Client: The target is a DUF296 domain-containing protein from a Thermoprotei archaeon, possibly just one domain of it, and the binder is a nanobody.

Target sequence: MKAIKIPEGSDPIEYLRKVIKESGYRGGLIVGIGGMKWAKVGIFNGRTYHVELIVAKEDRILEVAPLVGNFLIRPDGDVDIHVHINLGRDHGEVYAGHLVKAEVFPFLEVFLLESENEVSEVFSHRLKK

Starting nanobody: QVQLVESGGGLVRTGGSLRLSCAASGSLGGNWFAKWYRQAPGLQREWIATIDDDGLTAYASSVEGRFTGSRENEETVYLYLNNLEPEDTAVYYCEVYDLKTRERYWGQGTQVTVSS

Predicted starting complex, target first:
């Protein structure tokens, strides 16, 4: 398993894609905690799936508790990342959804756990685009 | 070099509407947020809305449902102020937040005055 500190200002999805590509891991679990200034999340509103912008108020942060997902390597070698996130804001507001993009602040602490079996075989439905 | 122009303020009666404009050009190339704030006389500056680089929006509870933001293009963002009340009287500021550098740029503000 690999520990990662994602620095402030980074998009965590792009940062993780780079680290995973360099790791040689073929698939696994992603789990983390930390903070964000803003996040774009996919949220189901009962009818359709929409991307929403969640922002921290004033000088505060969105508390990431947790970030959880998985990754696999596609046949063409691209890293496919699928992460859902819980974001705490203010006095108990919670937003949850598919993480699209964000700005990390002050950092994220993330672990990558490599799977023993080929994740792309188990999650083959993600190879159908 | 970031060039910032904000406009659209004025005098309007209660229940009226205005459209504020925030135009930012230069080396940004559309990679910026428009962050709207307002400051009433004797009060602290209050964040009211953010319009991101893709046109997604977030609002403070004080204006949600009445104010609507949209991104016209890479250089221009509008903020529509509807159902204005005297409590909305303030100088409205657009902050350009550069996503690449995380630098912030402010305009001089545009006055909104809501009369009874």
């Amino acid at each position: 398993m690999k520990a990662i500190k994602i620095p402030e200002g980074s998009d965590p999805i792009e940062y993780l894609r780079k680290v995973i590509k360099e790791s040689g891991y073929r698939g696994g679990l992603i789990v983390g905690i930390g903070g964000m200034k803003w996040a774009k999340v996919g949220i189901f509103n009962g009818r359709t799936y929409h991307v929403e912008l969640i922002v921290a108020k004033e000088d505060r942060i969105l508390e990431v508790a947790p970030l959880v997902g998985n990754f696999l390597i596609r046949p063409d070698g691209d890293v496919d990342i699928h992460v859902h996130i819980n974001l705490g804001r203010d006095h108990g507001e919670v937003y949850a959804g598919h993480l699209v993009k964000a700005e990390v602040f002050p950092f994220l602490e993330v672990f990558l756990l490599e799977s023993e079996n080929e994740v792309s075989e188990v999650f083959s439905h993600r190879l159908k685009k | 070099q970031v060039q910032l122009v904000e406009s659209g303020g004025g005098l309007v009666r209660t229940g009226g509407s205005l459209r504020l404009s925030c135009a930012a050009s230069g080396s940004l190339g559309g990679n910026w947020f428009a962050k709207w704030y307002r400051q009433a006389p004797g009060l602290q500056r209050e964040w009211i809305a953010t319009i991101d680089d893709d046109g997604l929006t977030a609002y403070a509870s004080s204006v949600e449902g009445r104010f609507t933001g949209s991104r016209e293009n890479e250089e221009t963002v509008y903020l529509y102020l509807n159902n204005l009340e005297p409590e909305d009287t303030a100088v409205y500021y657009c902050e350009v937040y550069d996503l690449k550098t995380r630098e912030r740029y402010w305009g001089q503000g545009t006055q909104v005055t809501v009369s009874s």

Where is the site?

Consultant: Mostly on the target's strands, at Lys37, Trp38, Lys40, Val51, Glu52, Leu53, Val55 and Glu103, plus Gly9 in a loop. Numbering is sequential along each chain, with no antibody scheme. All structures and binding outcomes here are computed, and none is measured. Each step is compared with the best design so far, the template.

Client: What does changing the binder's tyrosine 97 to phenylalanine, in CDR3, do?

Consultant: Computed binding goes down sharply. Tyr97 rests against the target's Glu103 and hydrogen-bonds to it, while the variant has no reliable placement. Phenylalanine keeps the ring but lacks the hydroxyl, so that bond probably matters.

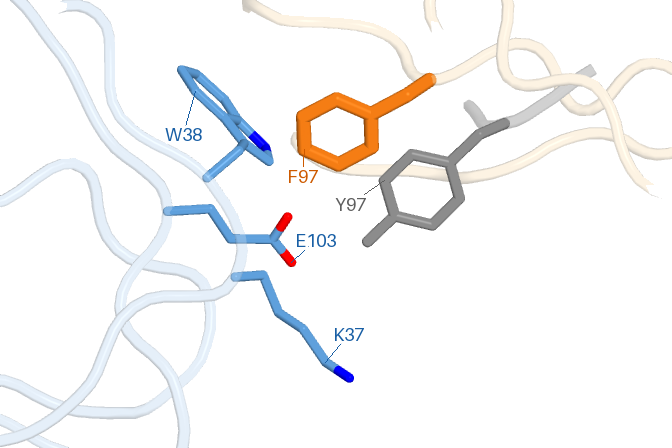
Tyrosine 97 to phenylalanine near Lys37, Trp38 and Glu103, with the old side chain gray, the new one orange and target residues blue. Each close-up shows one of several predicted models, with close polar atoms joined by dashes; the description keeps to bonds found in a majority of the models.

Client: And leucine 56 to threonine, in CDR2?

Consultant: Computed binding goes far down. Leu56 lies against the target's Lys40, Val51 and Leu53. The variant's position is uncertain, but shorter, more polar threonine would likely cover this greasy patch poorly.

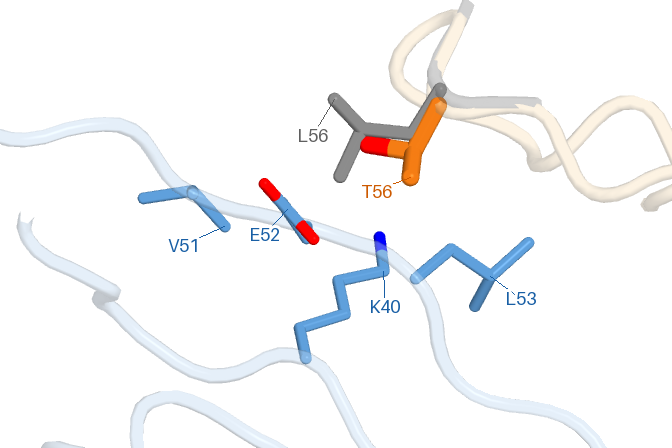
Leucine 56 to threonine, overlaid on the template's pose, near the target's Lys40, Val51 and Leu53.

Client: What about threonine 50 to tryptophan, also in CDR2?

Consultant: It sends computed binding steeply down. Thr50 only grazes the target's Leu53, yet that need not mean spare room. The variant finds no dependable fit, perhaps because the indole is too bulky.

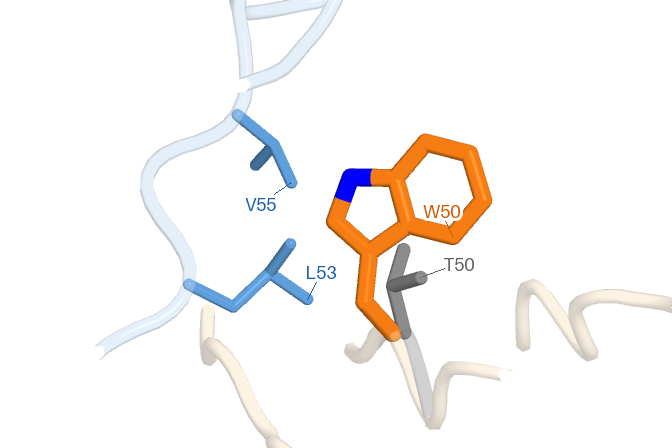
Threonine 50 to tryptophan, overlaid on the template's pose, near the target's Leu53 and Val55.

Client: Arginine 102 to asparagine, in CDR3?

Consultant: Down goes computed binding, by a lot. Arg102 forms a salt bridge with the target's Glu8 and touches Gly9. With asparagine the complex is poorly defined, and a short, neutral side chain presumably cannot replace that long, positive one.

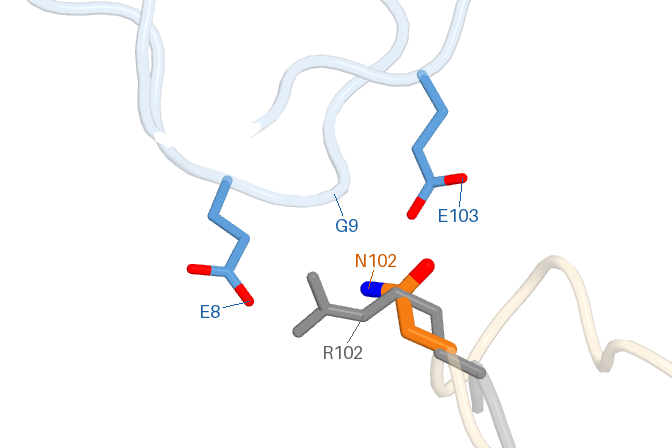
Arginine 102 to asparagine near the target's Glu8, Gly9 and Glu103.

Client: How does aspartate 52 to tryptophan fare, in CDR2?

Consultant: Computed binding goes down heavily. Asp52 pairs with the target's Lys40 and sits against Leu53, whereas the variant has no clear docking position. Charge and size both change, so this step cannot separate them.

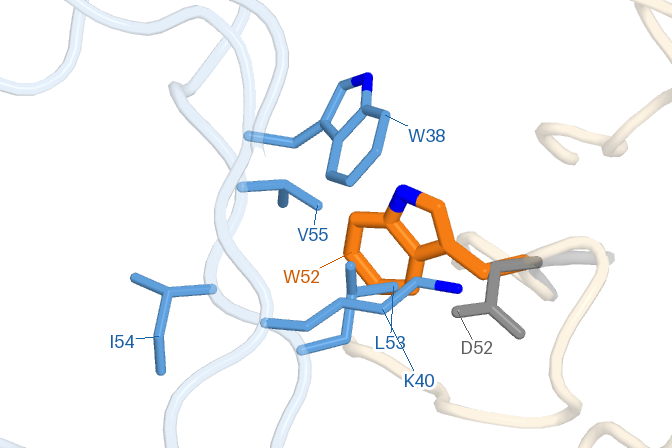
Aspartate 52 to tryptophan, overlaid on the template's pose, near the target's Trp38, Lys40 and Leu53.

Client: And threonine 57 to valine, in the same loop?

Consultant: Computed binding goes up, and Val57 enters the template. Both residues merely brush the target's Leu53, so the contacts do not explain the gain. Swapping a hydroxyl for a methyl may suit the local backbone.

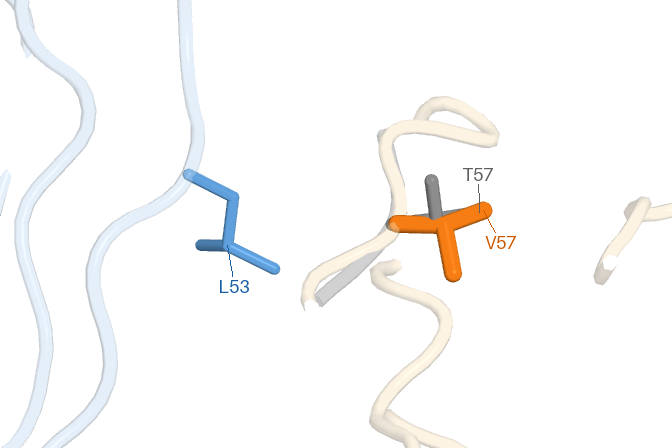
Threonine 57 to valine near the target's Leu53.

Client: Next door, leucine 56 to tryptophan?

Consultant: That takes computed binding far down. Leu56 nestles against the target's Val51 and Leu53, but the variant cannot be placed with confidence. As threonine also loses, the patch seems to need leucine's size and shape.

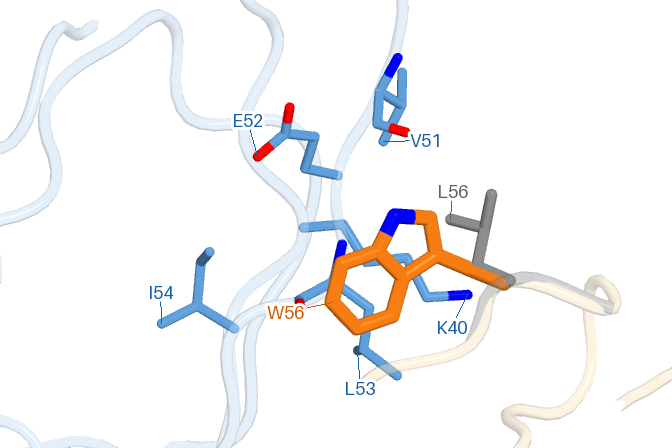
Leucine 56 to tryptophan, overlaid on the template's pose, near the target's Lys40, Val51 and Leu53.

Client: What happens with arginine 104 to tyrosine, in CDR3?

Consultant: Computed binding holds about level, and the template keeps arginine. Arg104 has a salt bridge to the target's Asp59, while tyrosine makes no lasting contact. The bridge apparently adds little, as is common for exposed charge pairs.

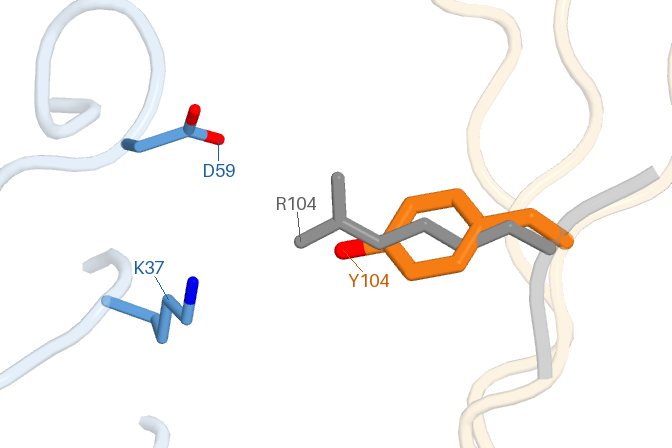
Arginine 104 to tyrosine near the target's Lys37 and Asp59.

Client: Tyrosine 97 to phenylalanine together with aspartate 98 to asparagine, both in CDR3?

Consultant: Computed binding again goes down sharply, with no trustworthy arrangement for the pair. Asp98 has no persistent target contact, and Phe97 cannot hydrogen-bond to the target's Glu103. Phenylalanine alone already causes such a loss, so asparagine brings no evident rescue.

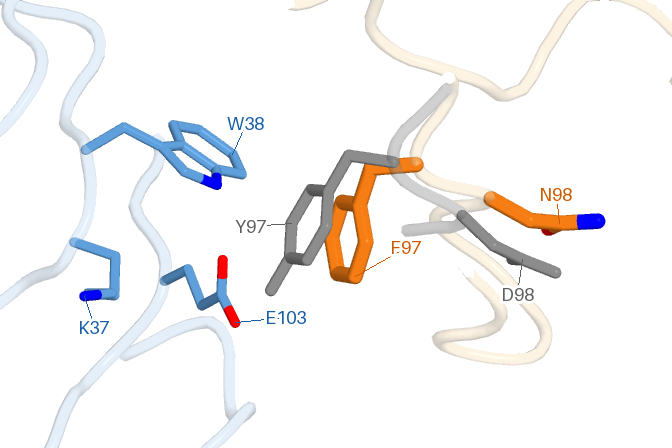
Tyrosine 97 to phenylalanine and aspartate 98 to asparagine near the target's Lys37, Trp38 and Glu103.

Client: And tyrosine 97 to tryptophan?

Consultant: Computed binding goes a long way down, leaving the binder's position unresolved. Tryptophan can donate a hydrogen bond, but from a different point on a larger ring. It probably cannot meet the target's Glu103 as tyrosine does.

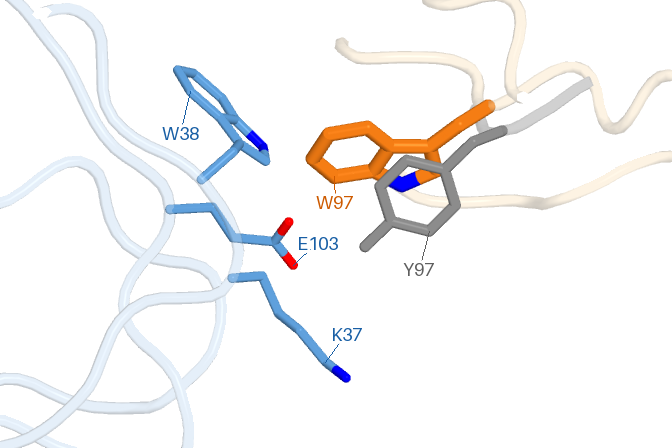
Tyrosine 97 to tryptophan near the target's Lys37, Trp38 and Glu103.

Client: What about glycine 29 to serine, in CDR1, with leucine 56 to glutamate?

Consultant: Together they drive computed binding far down, and no convincing complex emerges. Gly29 has no regular target contact, while Leu56 covers the target's Val51 and Leu53. A charge on that nonpolar surface is the likelier cause, though neither change is isolated.

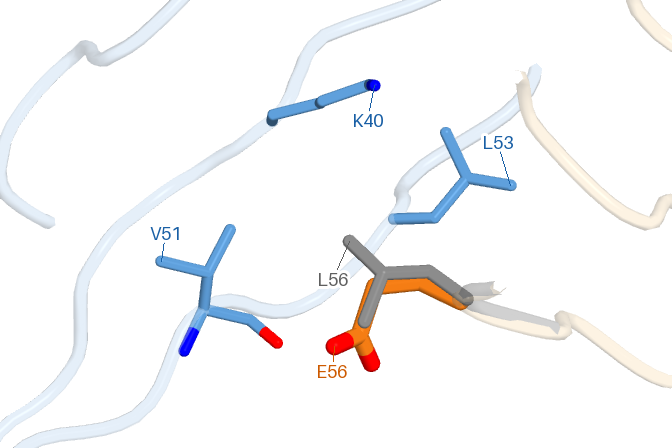
Leucine 56 to glutamate, overlaid on the template's pose, near the target's Lys40, Val51 and Leu53.

Client: Arginine 102 to lysine with arginine 104 to serine?

Consultant: Up goes computed binding, and both changes join the template. Like arginine, Lys102 touches the target's Gly9 and Glu103, but it trades the Glu8 salt bridge for one with Glu103 and hydrogen-bonds to Gly9's backbone. Ser104 gives up the Asp59 bridge and has no stable contact. Lysine's new bonds could explain the gain, but the credit belongs to the pair.

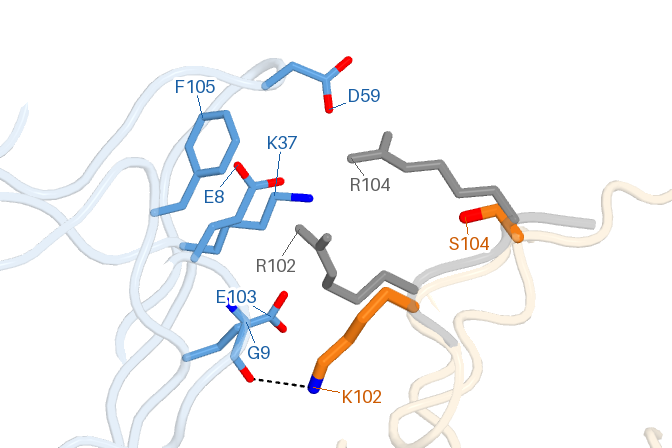
Arginine 102 to lysine and arginine 104 to serine near the target's Glu8, Gly9, Asp59 and Glu103.

Client: Phenylalanine 33 to histidine, in CDR1, with aspartate 53 to asparagine, in CDR2?

Consultant: Computed binding goes down. Phe33 leans on the target's Trp38 and Leu53, whereas the more polar histidine keeps only Trp38. Asn53 offers the target's Lys40 a hydrogen bond in place of a salt bridge. Either loss could be responsible.

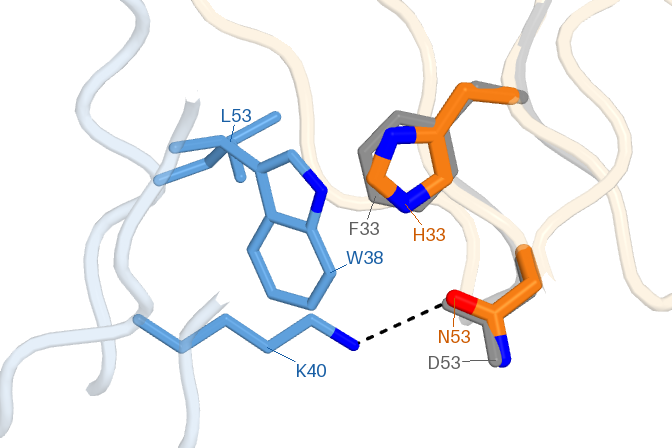
Phenylalanine 33 to histidine and aspartate 53 to asparagine near the target's Trp38, Lys40 and Leu53.

Client: What does aspartate 52 to phenylalanine do?

Consultant: It pulls computed binding steeply down, and the variant lacks a settled placement. As with tryptophan, a large neutral ring replaces a small acid beside the target's Lys40 and Leu53, so crowding is plausible.

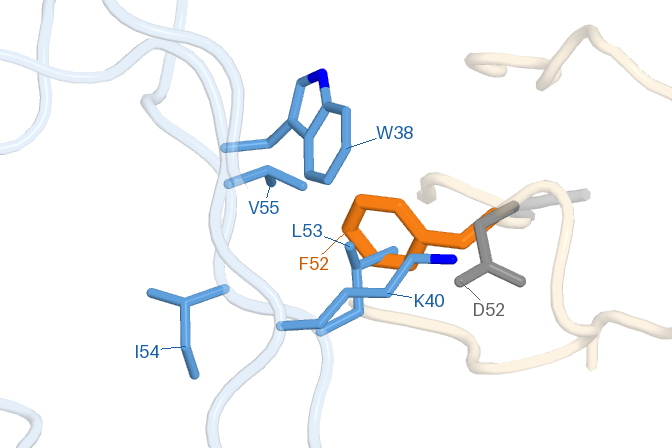
Aspartate 52 to phenylalanine, overlaid on the template's pose, near the target's Trp38, Lys40 and Leu53.

Client: And aspartate 52 to serine?

Consultant: Computed binding goes up, so the template takes Ser52. Serine stays against the target's Leu53 but loses the Lys40 salt bridge, while the binder's Leu56 regains contact with Lys40. Small size seems to matter more than charge here, perhaps because the binder's Asp53 and Asp54 already pair with that lysine.

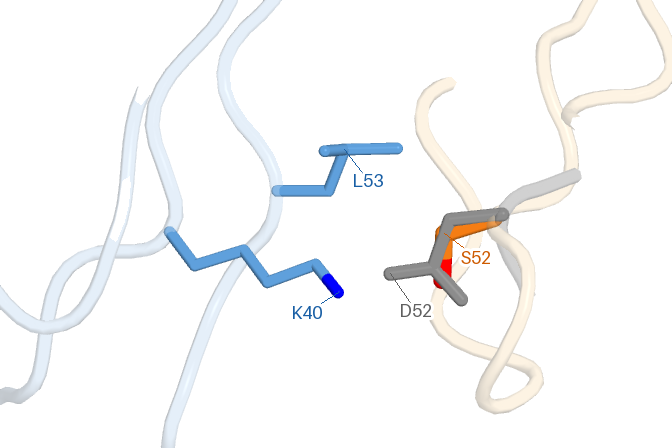
Aspartate 52 to serine near the target's Lys40 and Leu53.

Client: Serine 52 to aspartate with tyrosine 97 to arginine?

Consultant: Computed binding goes down greatly. Asp52 restores its Lys40 bridge, and Arg97 pairs with the target's Glu103 but brings positive charge close to the target's Lys37. The binder's Lys102 loses its Glu103 bridge and its Leu99 leaves Trp38, though its Trp47 gains a backbone hydrogen bond to the target's Glu58. Returning to aspartate undoes a gain, and arginine probably adds repulsion and competition for Glu103.

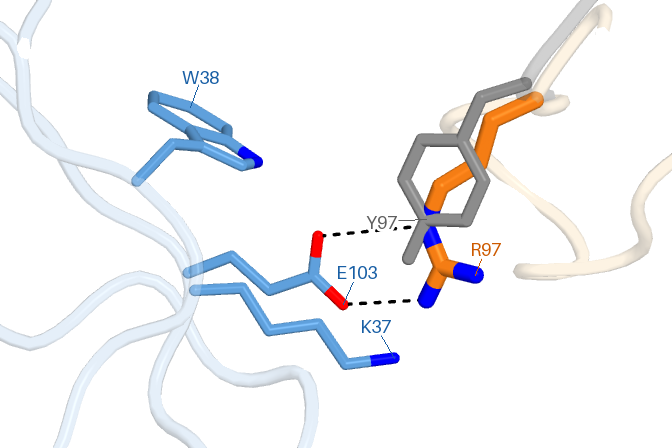
Tyrosine 97 to arginine near the target's Lys37, Trp38 and Glu103.

Client: Alanine 58 to leucine, in CDR2?

Consultant: Computed binding goes far down. Ala58 fits against the target's Leu53 and Val55, and the variant has no secure position. The surface is hydrophobic, but there seems to be little room beyond a methyl group.

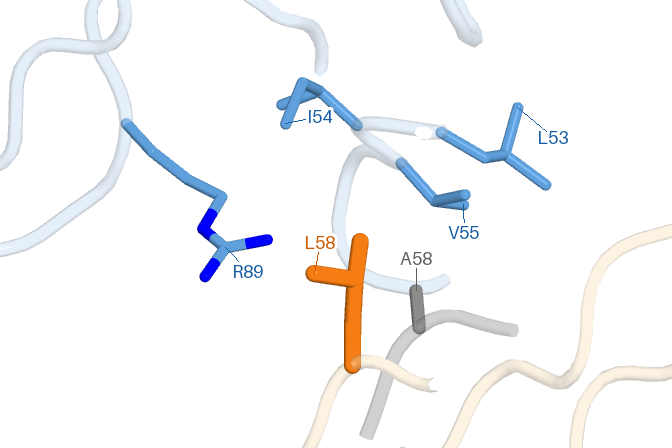
Alanine 58 to leucine near the target's Leu53, Ile54, Val55 and Arg89.

Client: Which design comes out best overall?

Consultant: The template carrying threonine 57 to valine, arginine 102 to lysine, arginine 104 to serine and aspartate 52 to serine. Its computed binding is far above the start's, and its interface is predicted with confidence.

Final nanobody: QVQLVESGGGLVRTGGSLRLSCAASGSLGGNWFAKWYRQAPGLQREWIATISDDGLVAYASSVEGRFTGSRENEETVYLYLNNLEPEDTAVYYCEVYDLKTKESYWGQGTQVTVSS

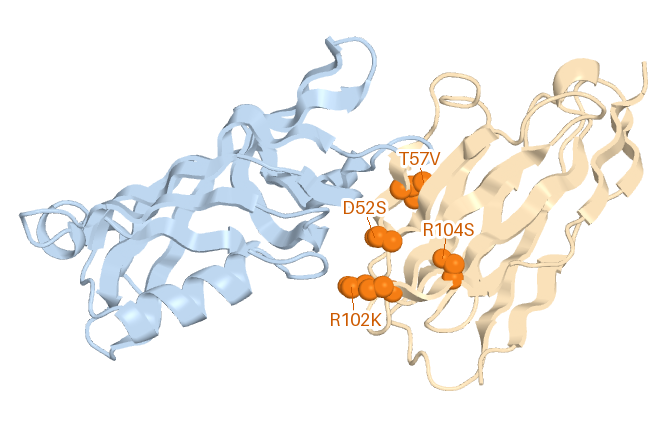
The whole final complex, with the target pale blue, the binder pale orange and side chains differing from the start as orange spheres.

Client: So what does this target want from a binder?

Consultant: The predictions favor snug cover of the target's Val51, Leu53 and Val55, supplied by the binder's Leu56, small Thr50, Ser52 and Ala58, and framework Trp47, with valine at neighboring position 57. Phe33 and Leu99 give the target's Trp38 nonpolar partners, and acidic Asp53 and Asp54 meet its Lys40. Around the target's Glu103 and Gly9, they favor tyrosine at 97, with its hydroxyl, and a long, positive side chain at 102, while the salt bridge from 104 looks dispensable. They argue against bulk at 50, 52 or 58, a much larger or more polar residue at 56, and positive charge beside the target's Lys37.